Biochemist: The starting design is a nanobody against restriction endonuclease subunit S from Gammaproteobacteria.

Target: MTDKQTVKFGDICKEVKLTTKDPIGDGYERYIGLEHLDSGSLKIKRWGSIIEDNPSFTRVFKKGQILFGKRRPYLRKAAVAEFDGICSSDILVLDVKDNKVNFELFYYLVKSEAVWAEAIRSSSGSLSPRTKFKSLANVEFKLPSSSELVSISNFLHNSSLVV

Starting nanobody: QVQLQESGGGSVQAGGSLRLSCVASGSIFLAYAMDWYRQAPGKQRELVAGIDITGLTNYGDFVKGRFTISRDNAKNTVYLQMDSLKPEDTAVYYCAADVLRPNGQSTDYWGHGTQVTVSS

In silico complex, binder last:
Amino acid sequence: MTDKQTVKFGDICKEVKLTTKDPIGDGYERYIGLEHLDSGSLKIKRWGSIIEDNPSFTRVFKKGQILFGKRRPYLRKAAVAEFDGICSSDILVLDVKDNKVNFELFYYLVKSEAVWAEAIRSSSGSLSPRTKFKSLANVEFKLPSSSELVSISNFLHNSSLVV
Amino acid sequence: QVQLQESGGGSVQAGGSLRLSCVASGSIFLAYAMDWYRQAPGKQRELVAGIDITGLTNYGDFVKGRFTISRDNAKNTVYLQMDSLKPEDTAVYYCAADVLRPNGQSTDYWGHGTQVTVSS
Repeated sequence: MTDKQTVKFGDICKEVKLTTKDPIGDGYERYIGLEHLDSGSLKIKRWGSIIEDNPSFTRVFKKGQILFGKRRPYLRKAAVAEFDGICSSDILVLDVKDNKVNFELFYYLVKSEAVWAEAIRSSSGSLSPRTKFKSLANVEFKLPSSSELVSISNFLHNSSLVV
Repeated sequence: QVQLQESGGGSVQAGGSLRLSCVASGSIFLAYAMDWYRQAPGKQRELVAGIDITGLTNYGDFVKGRFTISRDNAKNTVYLQMDSLKPEDTAVYYCAADVLRPNGQSTDYWGHGTQVTVSS
């Protein structure tokens, strides 16, 4: 019998805190605010132009990272970045903890009810409802079995959840 | 300065309906999200419903299809249609708005609340 191993969300991924003081000079063209994120899909369908809109954002994200809406998390907004850019400080930028972490597991956990339930719980009662990565990092999971990982990978590959 | 003005509260018998409205006025660039919260005496404030600028909605678990949030972006107004009201829905209902500035920064604003009382 195989037992499922318990891990924390913070063992799988980390918050990225990269910033820029000169987005255009650093070669960024696009930005993401909360209004550009969808619920129920990790695909990015909309973005802003830094040159056209001149946002005050300084947080940097890279292709393949997760953009996780931490403000009003009951809206359940998240996406996988399809390009490098800058984003609102109301977005957590998440990346795998190290190169040994399975990307499909990371994306699967980002969509999980356990992560979003904690995001909502830890944001409740606030006049400016926000979660923090510290709260999310402590969410525990039982790892899927090898056969479950294959099924999850096939599901993500056959849907709009994987960019 | 932004102000939120709720209306439509009051008393109703169980099984009845009420429609709440909240208008955001003042120096508004964009009301990105507008929400309804409620708080009963001795309880924590809880989300009733939220709606963003694109019409994406979310509801508290206790709503169970009885309430509907909607918004009119041109008027910066949010509505809450409350049907099949129960005595446990008795609370002060607060409007909240997440208002974006042109530079992309946002600020939360809250109304003063409107009382909803549901008698059995």

How does it sit?

Structural biologist: Every structure and outcome here is computed, with no measurement behind it. Numbering is sequential along each chain, rather than by an antibody scheme. The binder's Asp98 and Asp108 in CDR3 form salt bridges with target Arg71 and Arg72, while Asp35 in CDR1 engages target Arg72 and Tyr74. Binder Tyr32 and Asp52 meet target Lys77, and framework residues Leu47 and Trp110 rest against target Tyr74 and Leu127, respectively.

Biochemist: Call the best design so far the parent. What happens with glutamine 105 to glutamate and serine 106 to glycine, in CDR3?

Structural biologist: Predicted affinity increases, and this mutant becomes the parent. The old residues hardly reach the target. Glu105 lies against target Phe57 and hydrogen-bonds to Ser88 and Ser89, despite the like charge of nearby Asp90. The Gly106 backbone bonds to target Arg71. Either substitution could supply the gain.

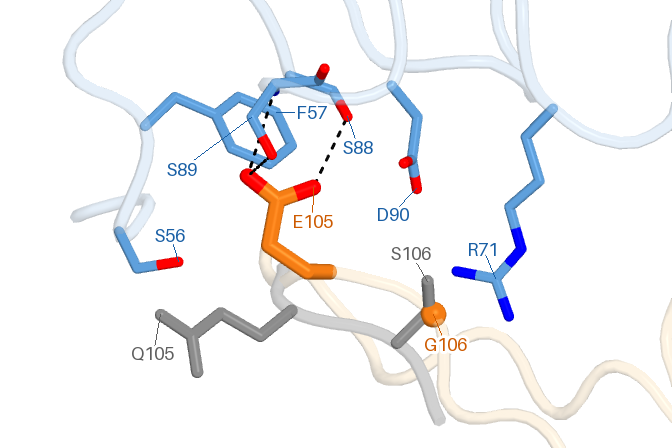
Glutamine 105 to glutamate and serine 106 to glycine, with old side chains gray, new ones orange, and target residues including Phe57, Arg71 and Ser89 blue. Dashes in these pictures mark polar contacts in a single prediction; the text counts only contacts that most of the models share.

Biochemist: And leucine 100 to tyrosine with aspartate 108 to glutamate?

Structural biologist: Predicted binding is weaker. Unlike the leucine, Tyr100 engages target Leu34 and Asp90, and Glu108 keeps the salt bridges. However, binder Asn103 and Trp110 lose hydrogen bonds to target Tyr31 and Leu127, so the larger residues may unsettle their neighbours.

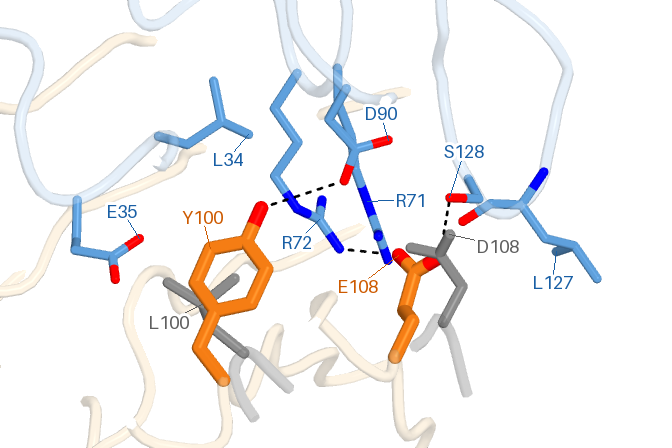
Leucine 100 to tyrosine and aspartate 108 to glutamate, with target Leu34, Arg71, Arg72 and Asp90.

Biochemist: What about glycine 104 to threonine with aspartate 108 to glycine?

Structural biologist: That pair is expected to hurt. Position 104 stays marginal, while Gly108 gives up the salt bridges to target Arg71 and Arg72 and a hydrogen bond to Ser128. The missing carboxylate is the likelier cause.

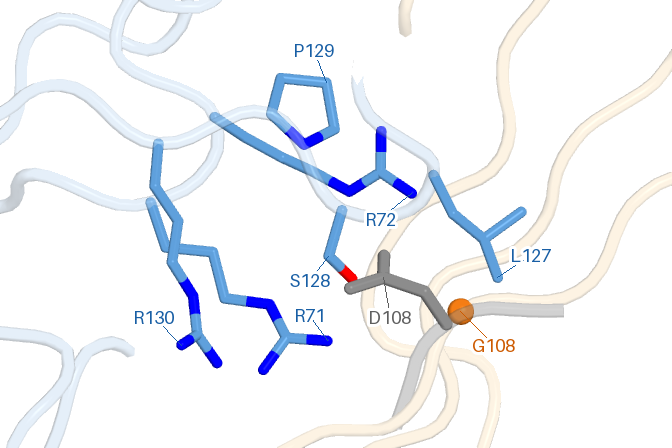
Aspartate 108 to glycine, beside target Arg71, Arg72 and Ser128.

Biochemist: In CDR2, asparagine 58 to phenylalanine?

Structural biologist: This mutant is predicted to bind more tightly and is carried forward. Asparagine rests against target Tyr74; phenylalanine does too, and also reaches Ile120. A larger hydrophobic face plausibly suits the tyrosine ring.

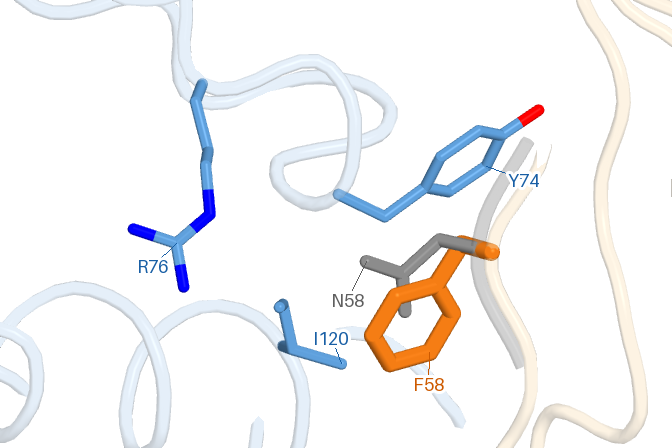
Asparagine 58 to phenylalanine, with target Tyr74 and Ile120.

Biochemist: Alanine 33 to valine in CDR1, with asparagine 103 to threonine in CDR3?

Structural biologist: Predicted affinity decreases. Val33 gains packing against target Arg72, but Thr103 lacks the asparagine's contacts with target Tyr31, Asp53 and Pro55. That loss may outweigh the gain.

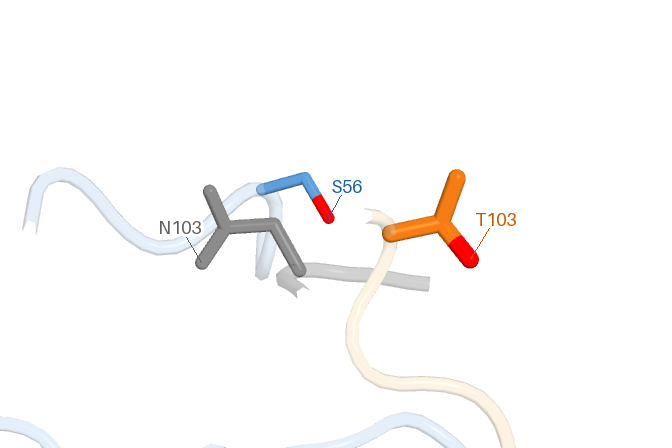
Asparagine 103 to threonine near target Ser56, with the old binder laid onto the new pose.

Biochemist: How do leucine 56 to serine and phenylalanine 58 to leucine fare?

Structural biologist: Predicted binding is greatly reduced. Leu58 still meets target Tyr74 but no longer Ile120, and position 56 goes from brushing target Ser39 and Leu75 to brushing only Ser39. CDR2 loses hydrophobic surface, though these modest changes hardly explain so large a drop.

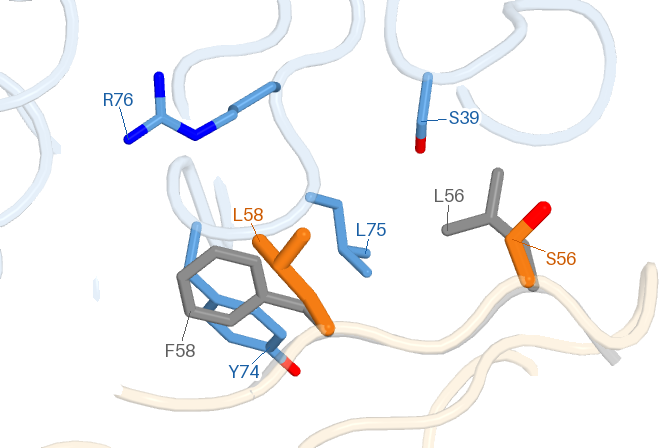
Leucine 56 to serine and phenylalanine 58 to leucine near target Ser39 and Tyr74, with the old binder laid onto the new pose.

Biochemist: Leucine 56 to threonine with asparagine 103 to threonine?

Structural biologist: The mutant is predicted to bind more weakly. Thr56 makes no lasting contact. Thr103 stays against target Asp53 and Pro55, but the hydrogen bonds to Tyr31, Asp53 and Ser56 disappear, which may contribute.

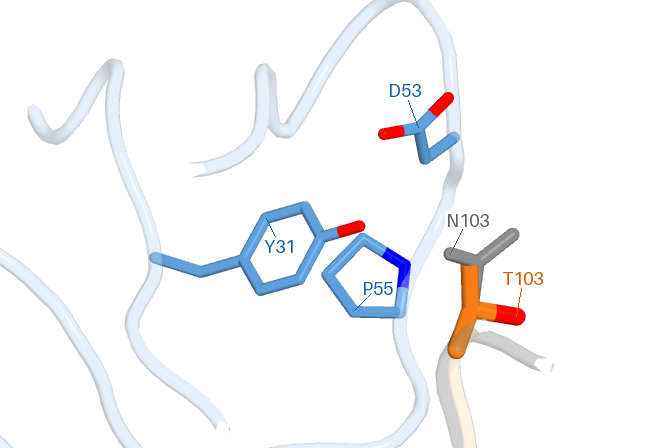
Asparagine 103 to threonine, with target Tyr31, Asp53 and Pro55.

Biochemist: What does aspartate 108 to glutamine do alone?

Structural biologist: It is expected to hurt. In this parent, the aspartate pairs with target Arg71, Arg72 and Arg130. Neutral glutamine hydrogen-bonds to target Arg72 and the Leu127 backbone but cannot form salt bridges, suggesting that this basic patch prefers a negative charge.

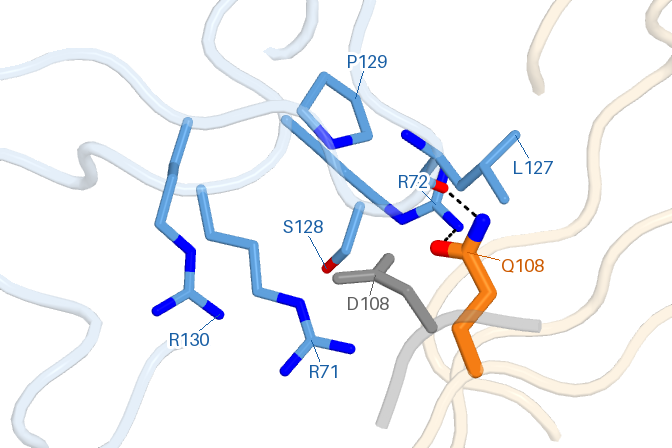
Aspartate 108 to glutamine, among target Arg71, Arg72, Leu127 and Arg130.

Biochemist: And alanine 33 to valine with glycine 104 to serine?

Structural biologist: Predicted binding is improved, and both substitutions join the parent. Valine packs against target Arg72 and Leu75, where alanine only grazes the surface. Ser104 remains as peripheral as glycine, so the contacts point to valine, although its effect is not isolated.

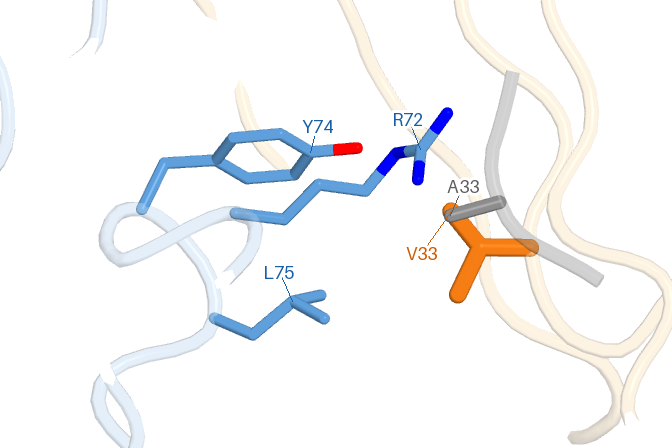
Alanine 33 to valine, beside target Arg72, Tyr74 and Leu75.

Biochemist: Tyrosine 32 to phenylalanine, with phenylalanine 58 to asparagine?

Structural biologist: Predicted affinity decreases sharply. Without the hydroxyl, residue 32 still lies against target Glu35 but loses its hydrogen bond to Lys77. Asn58 keeps target Tyr74 and loses Leu75. Asparagine is already the poorer choice at 58, so the hydroxyl's share is uncertain.

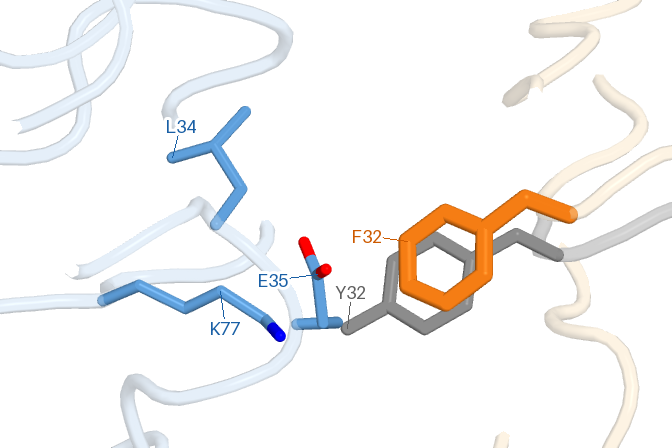
Tyrosine 32 to phenylalanine, with target Leu34, Glu35 and Lys77.

Biochemist: In CDR3, alanine 97 to glutamate, glutamate 105 to serine and threonine 107 to arginine?

Structural biologist: Predicted binding is much weaker. Ser105 trades the contacts with target Phe57, Ser88 and Ser89 for a hydrogen bond to Asp90. Glu97 finds no stable partner, and Arg107, like threonine, only skims target Arg71. Repulsion between those arginines is possible, but the substitutions cannot be separated.

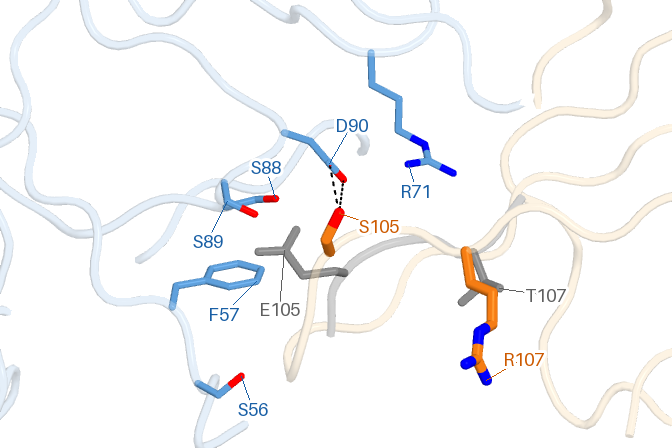
Glutamate 105 to serine and threonine 107 to arginine, with target Arg71, Ser88, Ser89 and Asp90.

Biochemist: What about leucine 56 to isoleucine, asparagine 103 to serine and glycine 106 to tyrosine?

Structural biologist: Together they are expected to help, and they form the new parent. In place of glycine's backbone bond, Tyr106 packs against target Leu34, Arg71 and Ser88 and hydrogen-bonds to Glu35 and the Leu34 backbone. Ile56 settles against target Ser39. These gains seem to outweigh Ser103 surrendering most of the asparagine's contacts.

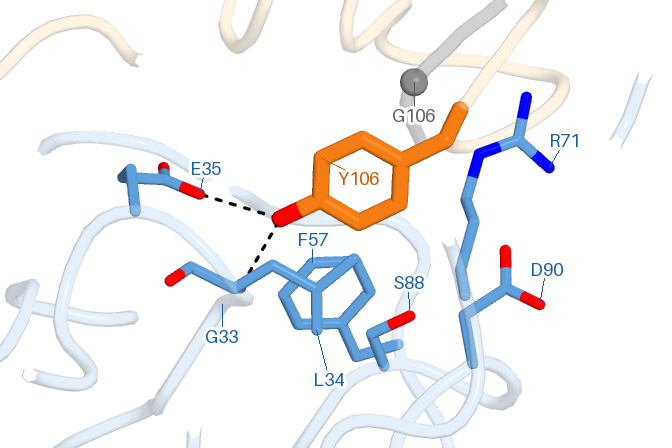
Glycine 106 to tyrosine, with target Leu34, Glu35, Arg71 and Ser88.

Biochemist: Isoleucine 56 to valine with leucine 100 to methionine?

Structural biologist: Predicted binding is reduced. The shorter valine scarcely reaches target Ser39, and residue 100 moves from target Phe57 to Glu35, probably a poorer partner for a hydrophobic side chain.

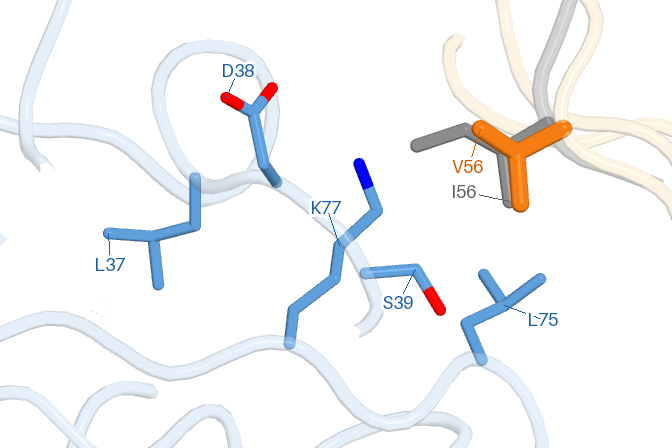
Isoleucine 56 to valine, near target Ser39 and Leu75.

Biochemist: Aspartate 35 to leucine with aspartate 98 to tryptophan?

Structural biologist: This mutant is predicted to bind far more weakly. In the parent, Asp35 engages target Arg72 and Tyr74, and Asp98 pairs with target Arg71 and Arg72. The mutant cannot be placed reliably, so its contacts are unknown, but hydrophobic replacements would presumably leave those arginines poorly matched.

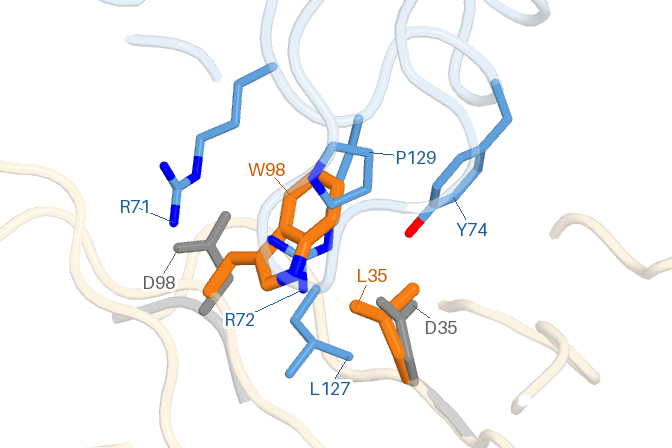
Aspartate 35 to leucine and aspartate 98 to tryptophan, laid onto the earlier design's pose beside target Arg71, Arg72 and Tyr74.

Biochemist: And arginine 101 to glutamine with threonine 107 to glutamate?

Structural biologist: Predicted binding is stronger, and both are kept. The contacts do not explain it: before and after, residue 101 has no settled partner and residue 107 only grazes target Arg71. A more negative CDR3 may suit the nearby basic surface.

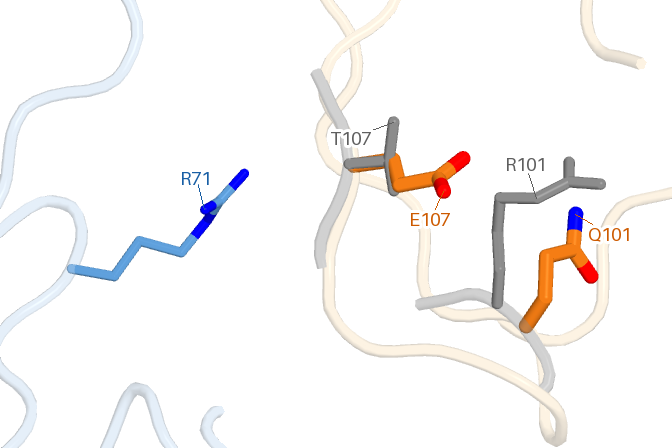
Arginine 101 to glutamine and threonine 107 to glutamate, with target Arg71.

Biochemist: In CDR2, isoleucine 56 to valine with threonine 57 to asparagine?

Structural biologist: Predicted binding is essentially unchanged, so the parent stays. Val56 keeps target Ser39 but loses Asp38, while Asn57 brushes target Leu75, where threonine has no regular contact. Valine is thus tolerable in this combination.

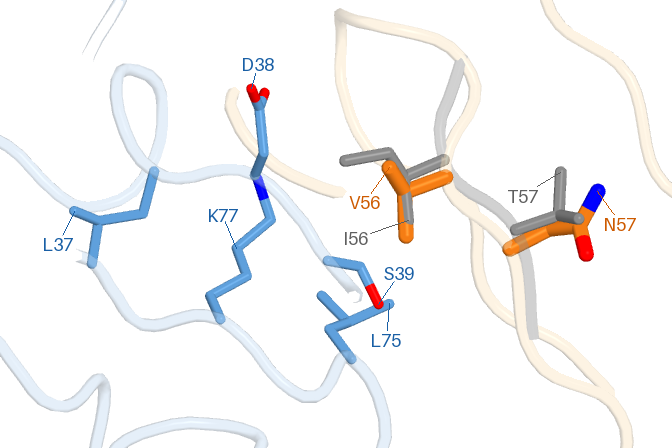
Isoleucine 56 to valine and threonine 57 to asparagine, near target Asp38, Ser39 and Leu75.

Biochemist: Threonine 57 to tryptophan with glutamate 105 to threonine?

Structural biologist: Predicted affinity holds about level, and neither is kept. Trp57 hardly reaches target Leu75. Thr105 loses the contacts with target Phe57, Ser88 and Ser89, but also removes a like charge near Asp90. That relief, or a new backbone bond from binder Tyr106 to target Arg71, may compensate.

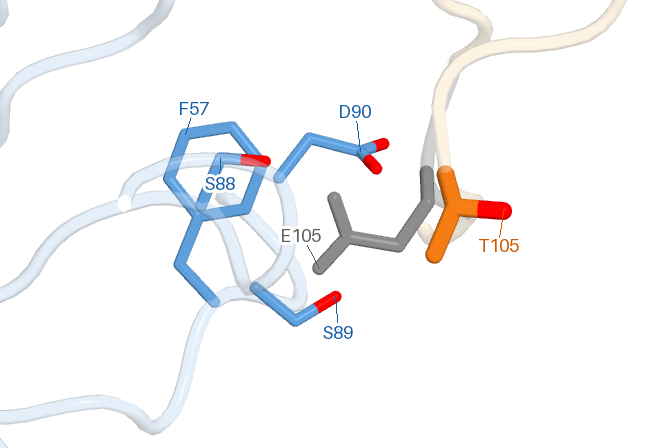
Glutamate 105 to threonine, with target Phe57, Ser88, Ser89 and Asp90.

Biochemist: In CDR1, leucine 30 to tyrosine with aspartate 35 to glutamate?

Structural biologist: There is little change in predicted binding, and the parent stands. Tyr30 rests against target Glu35 as leucine does. The binder's new glutamate preserves the salt bridge to target Arg72 and the hydrogen bond to Tyr74, so the extra length appears tolerated.

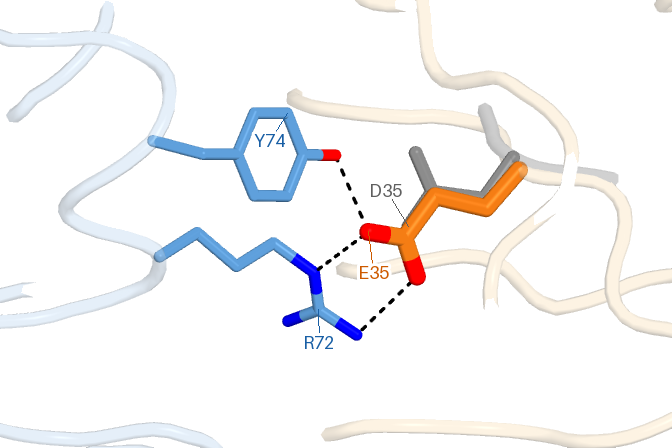
Aspartate 35 to glutamate, beside target Arg72 and Tyr74.

Biochemist: Which design comes out best overall?

Structural biologist: The current parent, with far stronger predicted binding than the start and a confidently modelled interface. It carries Val33, Ile56, Phe58, Gln101, Ser103, Ser104, Glu105, Tyr106 and Glu107.

Its sequence is: QVQLQESGGGSVQAGGSLRLSCVASGSIFLAYVMDWYRQAPGKQRELVAGIDITGITFYGDFVKGRFTISRDNAKNTVYLQMDSLKPEDTAVYYCAADVLQPSSEYEDYWGHGTQVTVSS

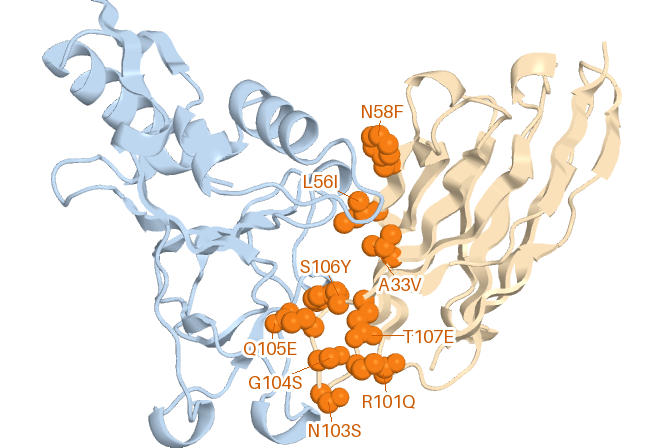
The whole final complex, with the target pale blue, the binder pale orange and side chains that differ from the start as orange spheres.

Biochemist: So what does this target want from a binder?

Structural biologist: The predictions favor acidic side chains at binder positions 35, 98 and 108, facing target Arg71 and Arg72. Either acid appears acceptable at 35, while aspartate fares best at 108. Around that charged centre, they favor phenylalanine at 58 against target Tyr74, the one gain traced to a single substitution.

Evidence from combined substitutions supports tyrosines at 32 and 106 against target Leu34 and Glu35, valine at 33 against target Arg72, a branched hydrophobic residue at 56 near target Ser39, and leucine at 100 against target Phe57. Binder Glu105 bonds well to target Ser88 and Ser89 but appears replaceable in some settings.

The predictions disfavor removing the central acids or the ring at 58. Less certainly, they also disfavor threonine at 103 and a positive charge at 107, beside the target's arginines.